# A nanobody against a GIY-YIG domain protein, edit by edit

The target, a GIY-YIG domain-containing protein from the Patescibacteria group: MHPCLYVLKSLKNGRFYIGSTSDLERRLKEHFGNKSKYTRETGPYKIVFSQIYETLHEARRAEKWLKSLKDRSFIVRIIQSGRLEKKF

The starting nanobody: QVQLQESGGGLVEAGGSLRLSCLGSGLTSSIFKMGWFRQAPGKEREFVASIWTSIGFTNYADSVKGRFTISRDNAKNTVYLQMSSLKPEDTAVYYCAGERRSSRYVWGQGTQVTVSS

Folding the sequences together gives this model.
Amino acid sequence: MHPCLYVLKSLKNGRFYIGSTSDLERRLKEHFGNKSKYTRETGPYKIVFSQIYETLHEARRAEKWLKSLKDRSFIVRIIQSGRLEKKF
Amino acid sequence: QVQLQESGGGLVEAGGSLRLSCLGSGLTSSIFKMGWFRQAPGKEREFVASIWTSIGFTNYADSVKGRFTISRDNAKNTVYLQMSSLKPEDTAVYYCAGERRSSRYVWGQGTQVTVSS
């Protein structure tokens, strides 16, 4: 069980979706699945960032905070650096 | 205690290929995602590629997509970065990193990759 913040990018329009989950492995399997050649090839979204937190509560606070910025360039920056440095 | 040790760096001509290795030792079960980062002189460290240790999902920086491949050994102690179609812009110190809970990272010492034109 891996509480995580994650960011998806739409393959259709490049928009970002920000989410959090208590079970990233299960969530990633749902998006990219064991049968998921179709999803990887034709899906509307690709995961572009993830970061593991100690608790789901922390991950949800990180999600809320990142959404509140409404700042696409900041999201691009954490994707490039691979890390969100702020603690929650 | 977890230790990561990179190897495989060196000098290579543009268009060439190189394979980096990252050997993990110690309490590696505490690592949930492995990755490669790089830092060129005067620049910030940037993400290159990652792989989830249990489910094998991968992610790549746009700048290396289609040219670099991250993979792991079936024995679960080594992660590789296969680099092809290398460009001078890929010149950097490459770091292996392991992500633990609470966003804590374990870092290797780094290995130099130099791509000559």

The site spans a target helix carrying Leu24, Glu25, Leu28, Lys29 and Phe32, a strand from Lys46 to Ile52, and a patch around Gly82 and Arg83. The nanobody's CDR2 faces the helix, CDR1 and CDR3 meet the strand near Ile52, and its framework reaches the patch.

Every structure and outcome here comes from computation, and none from measurement. Each step edits the reference, meaning the best design so far. Numbering is sequential along each chain, with no antibody scheme, and from here on residues are the nanobody's unless marked as the target's.

## The CDR loops around the helix and strand

Step 1. Once tryptophan in place of Phe57, threonine in place of Arg101 and alanine in place of Tyr105 are in the sequence, predicted affinity is about unchanged. Trp57 keeps target Leu28 and trades target Phe32 for Ile47. Thr101 leaves target Met1 and Ile52 for Glu54, Ala105 only grazes target Arg83, and Ser54 and Ser102 lose their hydrogen bonds. Gains and losses may be cancelling.

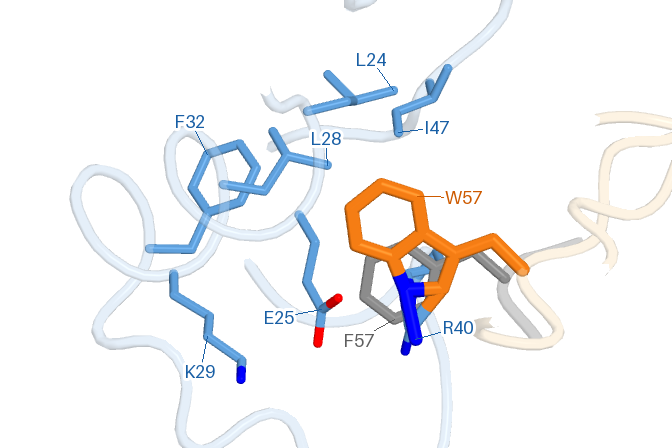
Tryptophan in place of Phe57 near target Leu28, Phe32 and Ile47, with the old side chain gray, the new one orange and target residues blue. Only one of the repeated predictions is pictured each time, with dashes for its possible hydrogen bonds; the text goes by what most predictions agree on, which may be fewer bonds.

Step 2. The modelled affinity conferred by asparagine in place of Trp52, tyrosine in place of Phe57 and tyrosine in place of Arg101 trails the reference's badly. No reliable binding position emerges. Trp52 ordinarily lies against target Leu24, Leu28, Ser50 and Ile52, a largely hydrophobic surface that small, polar asparagine would cover poorly. That makes it a suspect, though the edits cannot be separated.

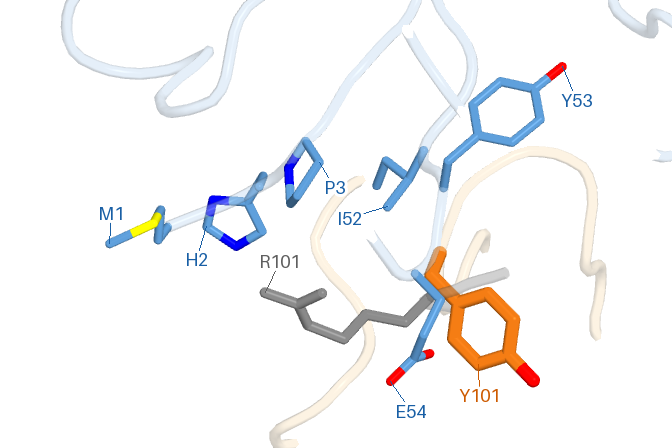
Tyrosine in place of Arg101, laid onto the earlier design's pose beside target Met1, His2 and Ile52.

Step 3. With tyrosine in place of Phe32, the predicted outcome for target engagement is essentially no change. Either CDR1 ring rests against target His2 and Ile52, and neighbouring contacts shuffle a little. The added hydroxyl finds no partner.

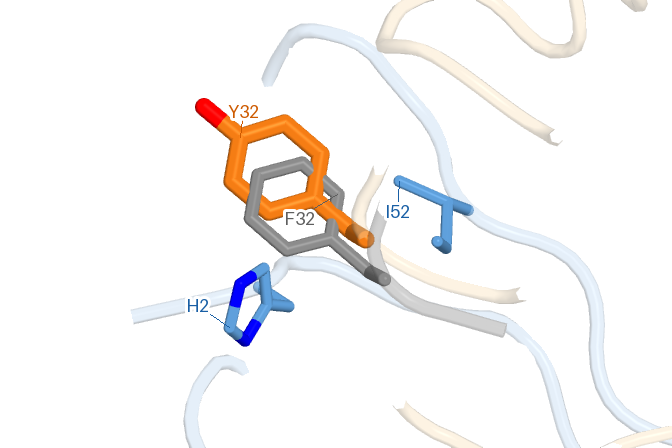
Tyrosine in place of Phe32, with target His2 and Ile52.

Step 4. The variant with methionine in place of Ser102 comes out behind the reference in computed affinity. Serine hydrogen-bonds to target Glu54, which methionine's greasy side chain cannot reproduce. That may be the cost, but the model cannot place this variant with confidence.

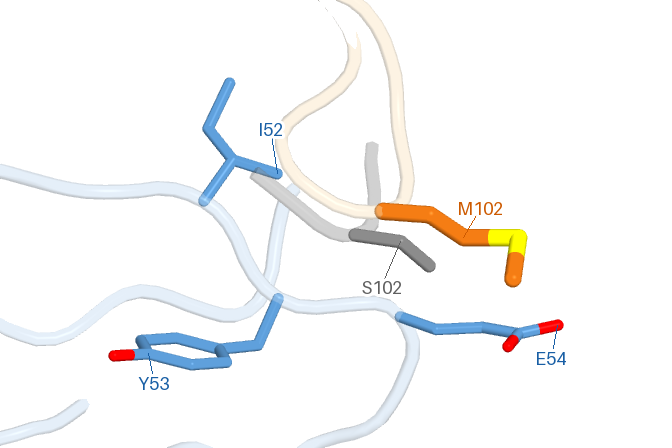
Methionine in place of Ser102, near target Ile52, Tyr53 and Glu54.

Step 5. Once tyrosine in place of Phe57 is in, predicted affinity is higher. The ring keeps target Leu28 and Phe32, adds contact with target Ile47 and hydrogen-bonds to that residue's backbone. The hydroxyl apparently supplies a polar contact without sacrificing hydrophobic ones. Tyr57 is carried forward, and its success alone points to the other edits in step 2.

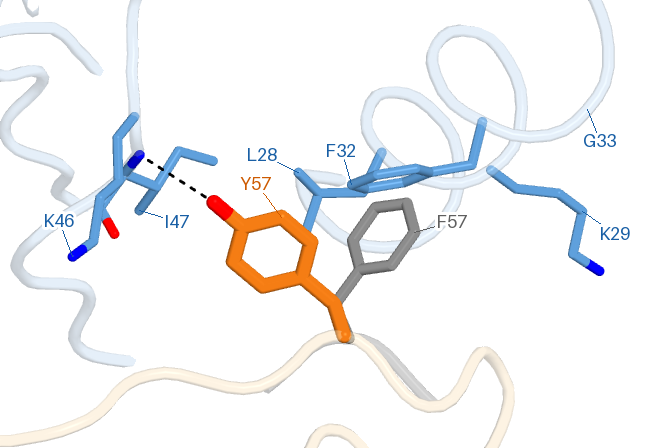
Tyrosine in place of Phe57, with target Leu28, Phe32 and Ile47.

## CDR2 at the helix, CDR3 along the strand

Step 6. The computed affinity conferred by tyrosine in place of Ser54, asparagine in place of Ser102 and phenylalanine in place of Ser103 falls far short of the reference's. Tyr54 gives up serine's hydrogen bond to target Glu25 and finds no lasting substitute. Asn102 touches target Glu54 without the old hydrogen bond. Phe103 reaches target Tyr53 and Lys87 but loses the hydrogen bond to target Gln51. The added bulk seems a poor trade for those polar contacts.

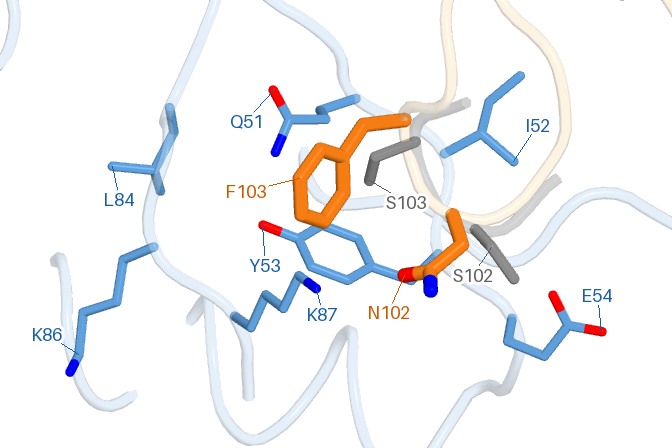
Phenylalanine in place of Ser103 and asparagine in place of Ser102, with target Gln51, Ile52, Tyr53, Glu54 and Lys87.

Step 7. For valine in place of Phe32, arginine in place of Ser54 and glycine in place of Ser103, the predicted outcome is an improvement. Val32 keeps target His2 and Ile52 with less bulk. Arg54 turns the hydrogen bond with target Glu25 into a salt bridge, despite the like charge of target Lys29 nearby. Gly103 sheds serine's hydrogen bonds to the strand, and Arg101 and Ser102 lose theirs too. The salt bridge is a plausible source of the gain, but no edit is isolated. All three join the reference.

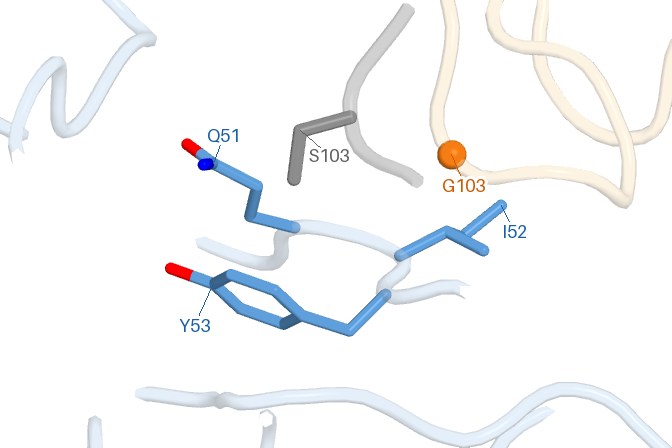
Glycine in place of Ser103, beside target Gln51, Ile52 and Tyr53.

Step 8. The variant with glycine in place of Arg54, methionine in place of Tyr57 and valine in place of Gly103 comes out far behind in modelled affinity. The salt bridge disappears, Met57 swaps target Phe32 for Leu24, and Trp52 and Ile55 both leave target Leu28. Val103 gains target Gln51 and Tyr53, which probably cannot offset a looser hold on the helix.

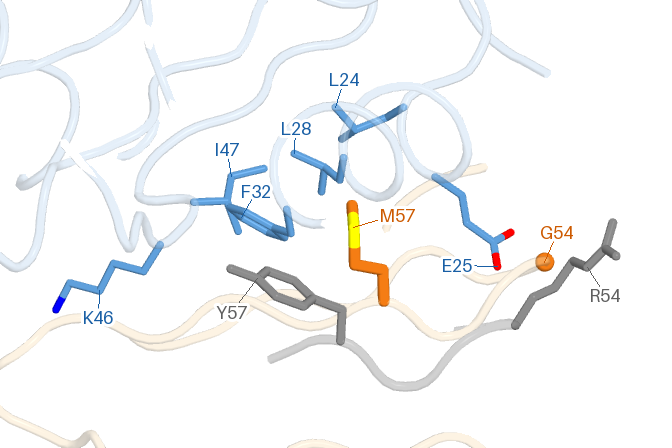
Methionine in place of Tyr57 and glycine in place of Arg54, with target Leu24, Glu25, Leu28 and Phe32.

## Strand contacts from CDR1 and CDR3

Step 9. Once valine in place of Lys33 is in, predicted affinity is much lower. Lysine hydrogen-bonds to both the side chain and backbone of target Ser50, and valine has neither the reach nor the donor group. No dependable complex is modelled, suggesting that these bonds help anchor the nanobody.

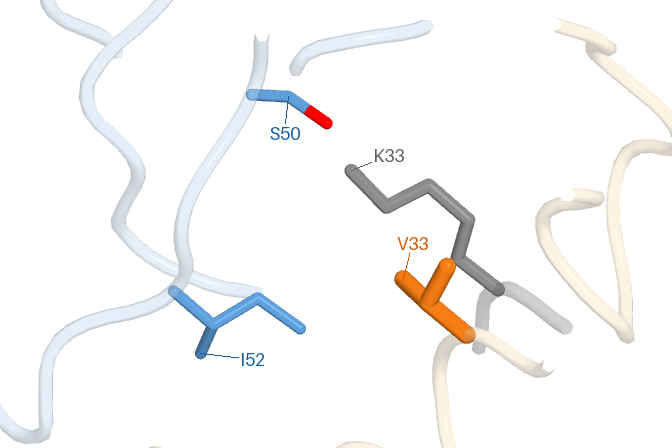
Valine in place of Lys33, with target Ser50 and Ile52.

Step 10. The computed affinity conferred by phenylalanine in place of Gly103 trails the reference's. The ring settles against target Tyr53, which glycine only brushes, so the contacts don't explain the drop. Perhaps CDR3 prefers a small or flexible residue here.

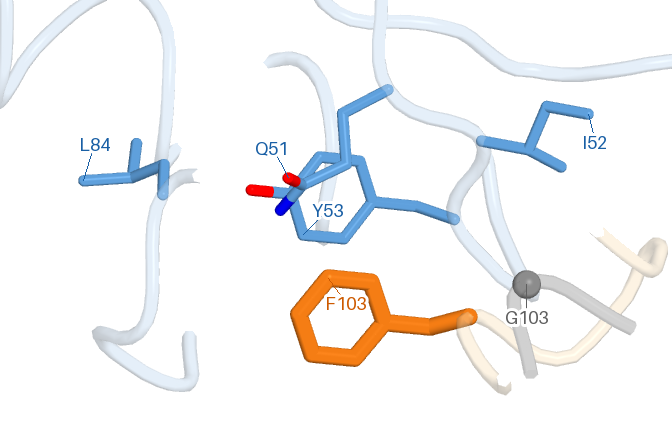
Phenylalanine in place of Gly103, near target Gln51, Ile52 and Tyr53.

Step 11. With leucine in place of Arg54, glutamate in place of Ser102 and histidine in place of Gly103, the predicted outcome is a large loss. The binding position is too uncertain to read. Leucine cannot form the salt bridge to target Glu25, and histidine puts another ring at 103, so either could contribute, as could the glutamate.

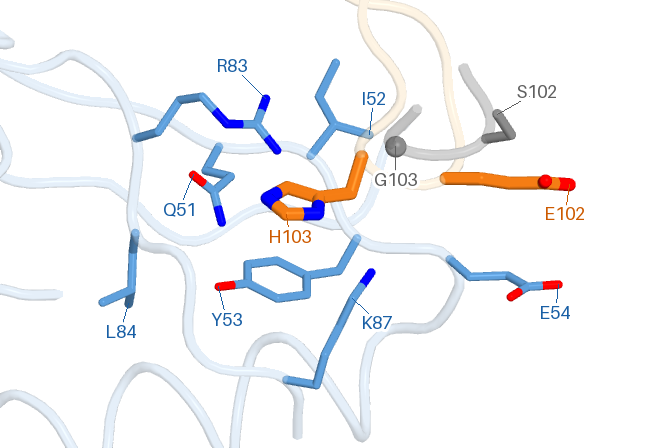
Histidine in place of Gly103 and glutamate in place of Ser102, near target Ile52, Tyr53 and Glu54.

## The Arg83 patch and the surface around target His2

Step 12. The variant with tryptophan in place of Tyr105 comes out ahead in predicted affinity. Both CDR3 rings lie against target Arg83, so no new partner accounts for the gain. Tryptophan, being more hydrophobic, may simply cover arginine's long side chain better. Trp105 enters the reference.

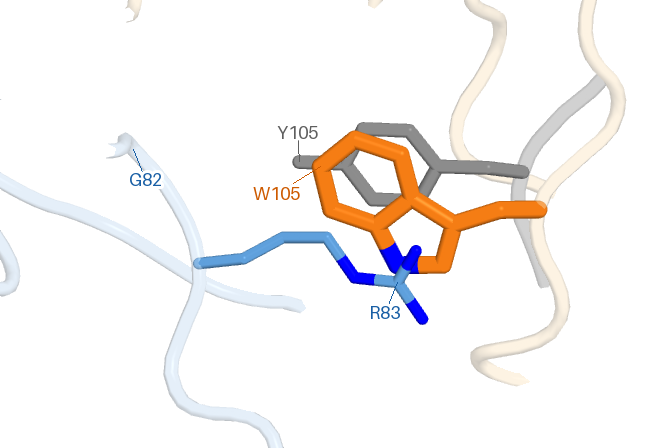
Tryptophan in place of Tyr105, with target Gly82 and Arg83.

Step 13. Once tyrosine in place of Val32 is in, modelled affinity is far lower. The ring keeps target His2 but loses target Ile52, while Trp52 leaves target Cys4 and framework Phe37 leaves target Gly82. Tyrosine was harmless in step 3, so the intervening edits may have produced a fit with less room for it.

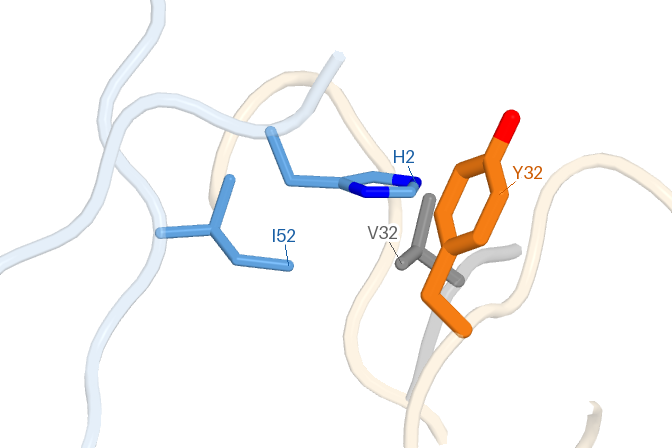
Tyrosine in place of Val32, with target His2 and Ile52.

Step 14. The predicted affinity conferred by tyrosine in place of Val32, tryptophan in place of Arg101 and tyrosine in place of Gly103 lags far behind the reference's. All three rings touch target Ile52, and Tyr32 hydrogen-bonds to target Ser50. However, Trp52 loses target Cys4 and Ile52, and framework Phe47 loses target Gly82. The newcomers seem to crowd out established contacts.

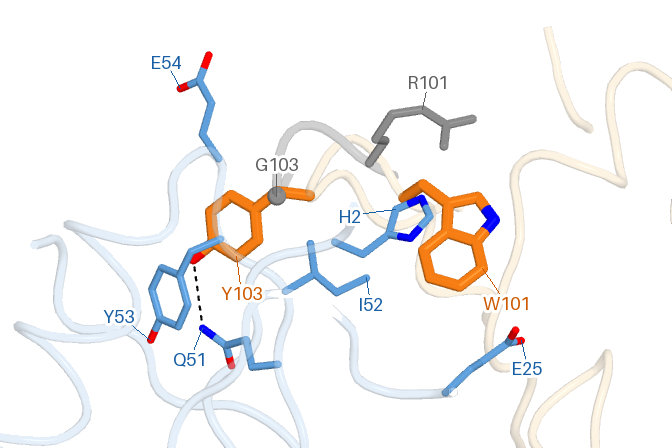
Tyrosine in place of Gly103 and tryptophan in place of Arg101, with target His2, Ile52 and Tyr53.

## The centre of the interface and its rim

Step 15. For isoleucine in place of Trp52, histidine in place of Asn59 and arginine in place of Ser102, the computed outcome is a heavy loss, with no convincing docked structure. In the reference, Asn59 and Ser102 only skim the target, whereas Trp52 spans target His2, Cys4, Leu24, Leu28 and Ile52. Isoleucine is hydrophobic but probably too small for that job, although the other edits may share the blame.

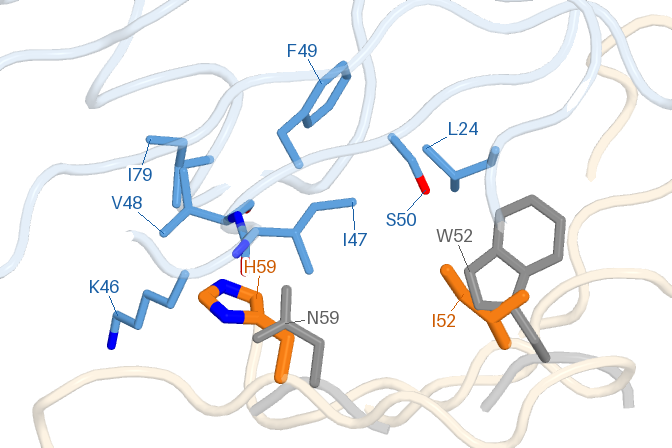
Isoleucine in place of Trp52 and histidine in place of Asn59, with target Leu24, Lys46, Val48 and Ser50.

Step 16. The variant with leucine in place of Trp105 comes out about even in predicted affinity. Leucine still leans on target Arg83, which gains a salt bridge from Glu99 and a hydrogen bond from the Gly103 backbone, while CDR2 loses some helix contact. An aromatic ring appears optional here. The reference keeps Trp105.

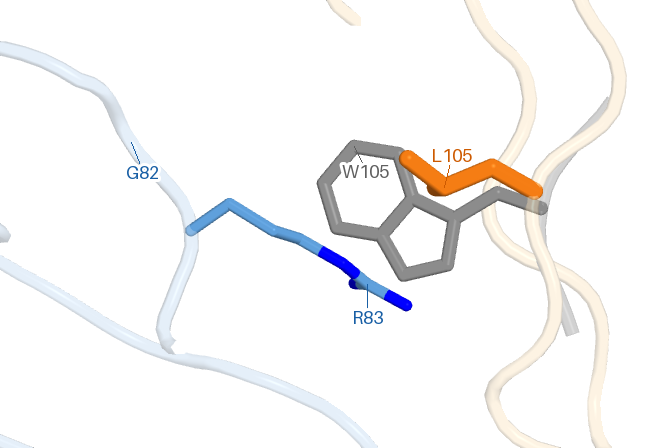
Leucine in place of Trp105, with target Gly82 and Arg83.

Step 17. Once aspartate in place of Ser102 is in, modelled affinity is about the same. Both residues only graze target Tyr53 and Glu54. With the hydrogen bond to target Glu54 gone since step 7, there is presumably little to disturb, even with a like charge. Ser102 stays.

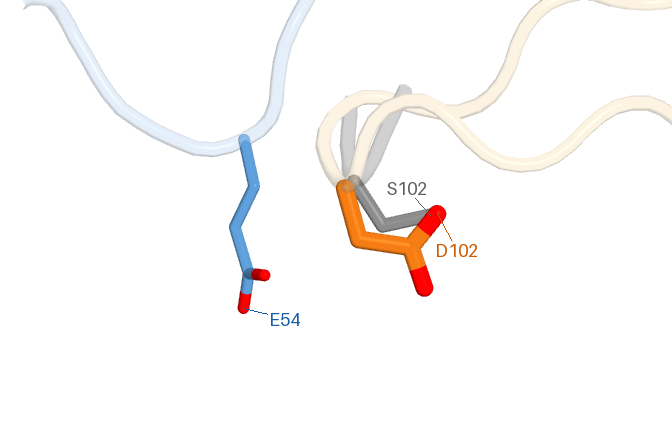
Aspartate in place of Ser102, beside target Glu54.

Step 18. The predicted affinity conferred by proline in place of Ile55 roughly equals the reference's. Proline keeps target Glu25 but lets go of target Leu28 and Lys29. Trp52 also leaves target Leu28 and gains a hydrogen bond to target Ser50, which may compensate. Ile55 stays.

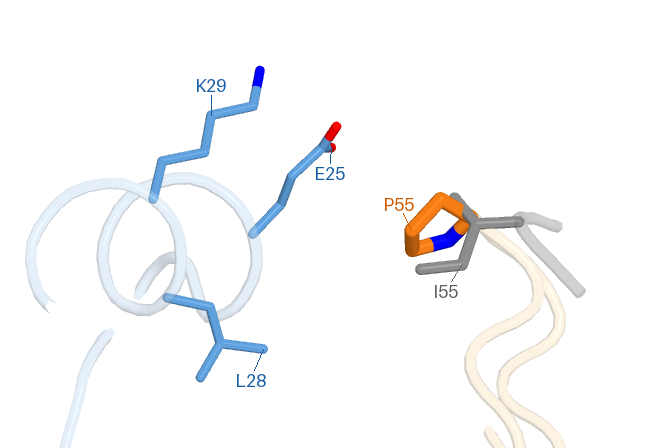
Proline in place of Ile55, with target Glu25, Leu28 and Lys29.

## What this target wants from a binder

The best design is the reference from step 12, carrying Val32, Arg54, Tyr57, Gly103 and Trp105. Its interface is confidently modelled, and its predicted binding is far better than the starting nanobody's.

Its sequence: QVQLQESGGGLVEAGGSLRLSCLGSGLTSSIVKMGWFRQAPGKEREFVASIWTRIGYTNYADSVKGRFTISRDNAKNTVYLQMSSLKPEDTAVYYCAGERRSGRWVWGQGTQVTVSS

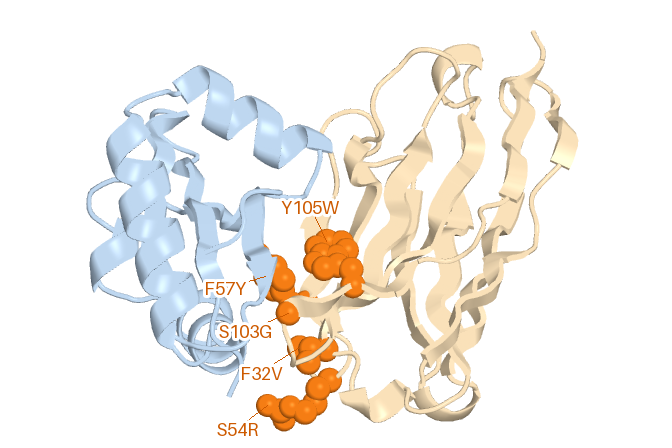
The whole final complex, with the target pale blue, the nanobody pale orange and side chains that differ from the start as orange spheres.

At the centre, the predictions favor Lys33 as a long hydrogen-bond donor to target Ser50, and the broad ring of Trp52 between helix and strand. On the helix, they favor Tyr57 against target Leu28 and Phe32, and a side chain at 54 that bonds to target Glu25, arginine in the best design. The evidence for 52 and 54 comes only from combined edits.

At the patch, they favor a hydrophobic residue at 105 against target Arg83, with tryptophan and leucine about equal. The unedited framework supports this side: Phe37 and Phe47 meet target Gly82, and Arg45 forms a salt bridge with target Glu85.

Around target Ile52, whose backbone Glu99 hydrogen-bonds, they favor compact residues such as Val32 and Gly103. Position 55 tolerates proline and 102 tolerates aspartate. They count against methionine at 102, rings at 103, tyrosine at 32 in the refined interface, and above all the loss of Lys33 or, probably, Trp52.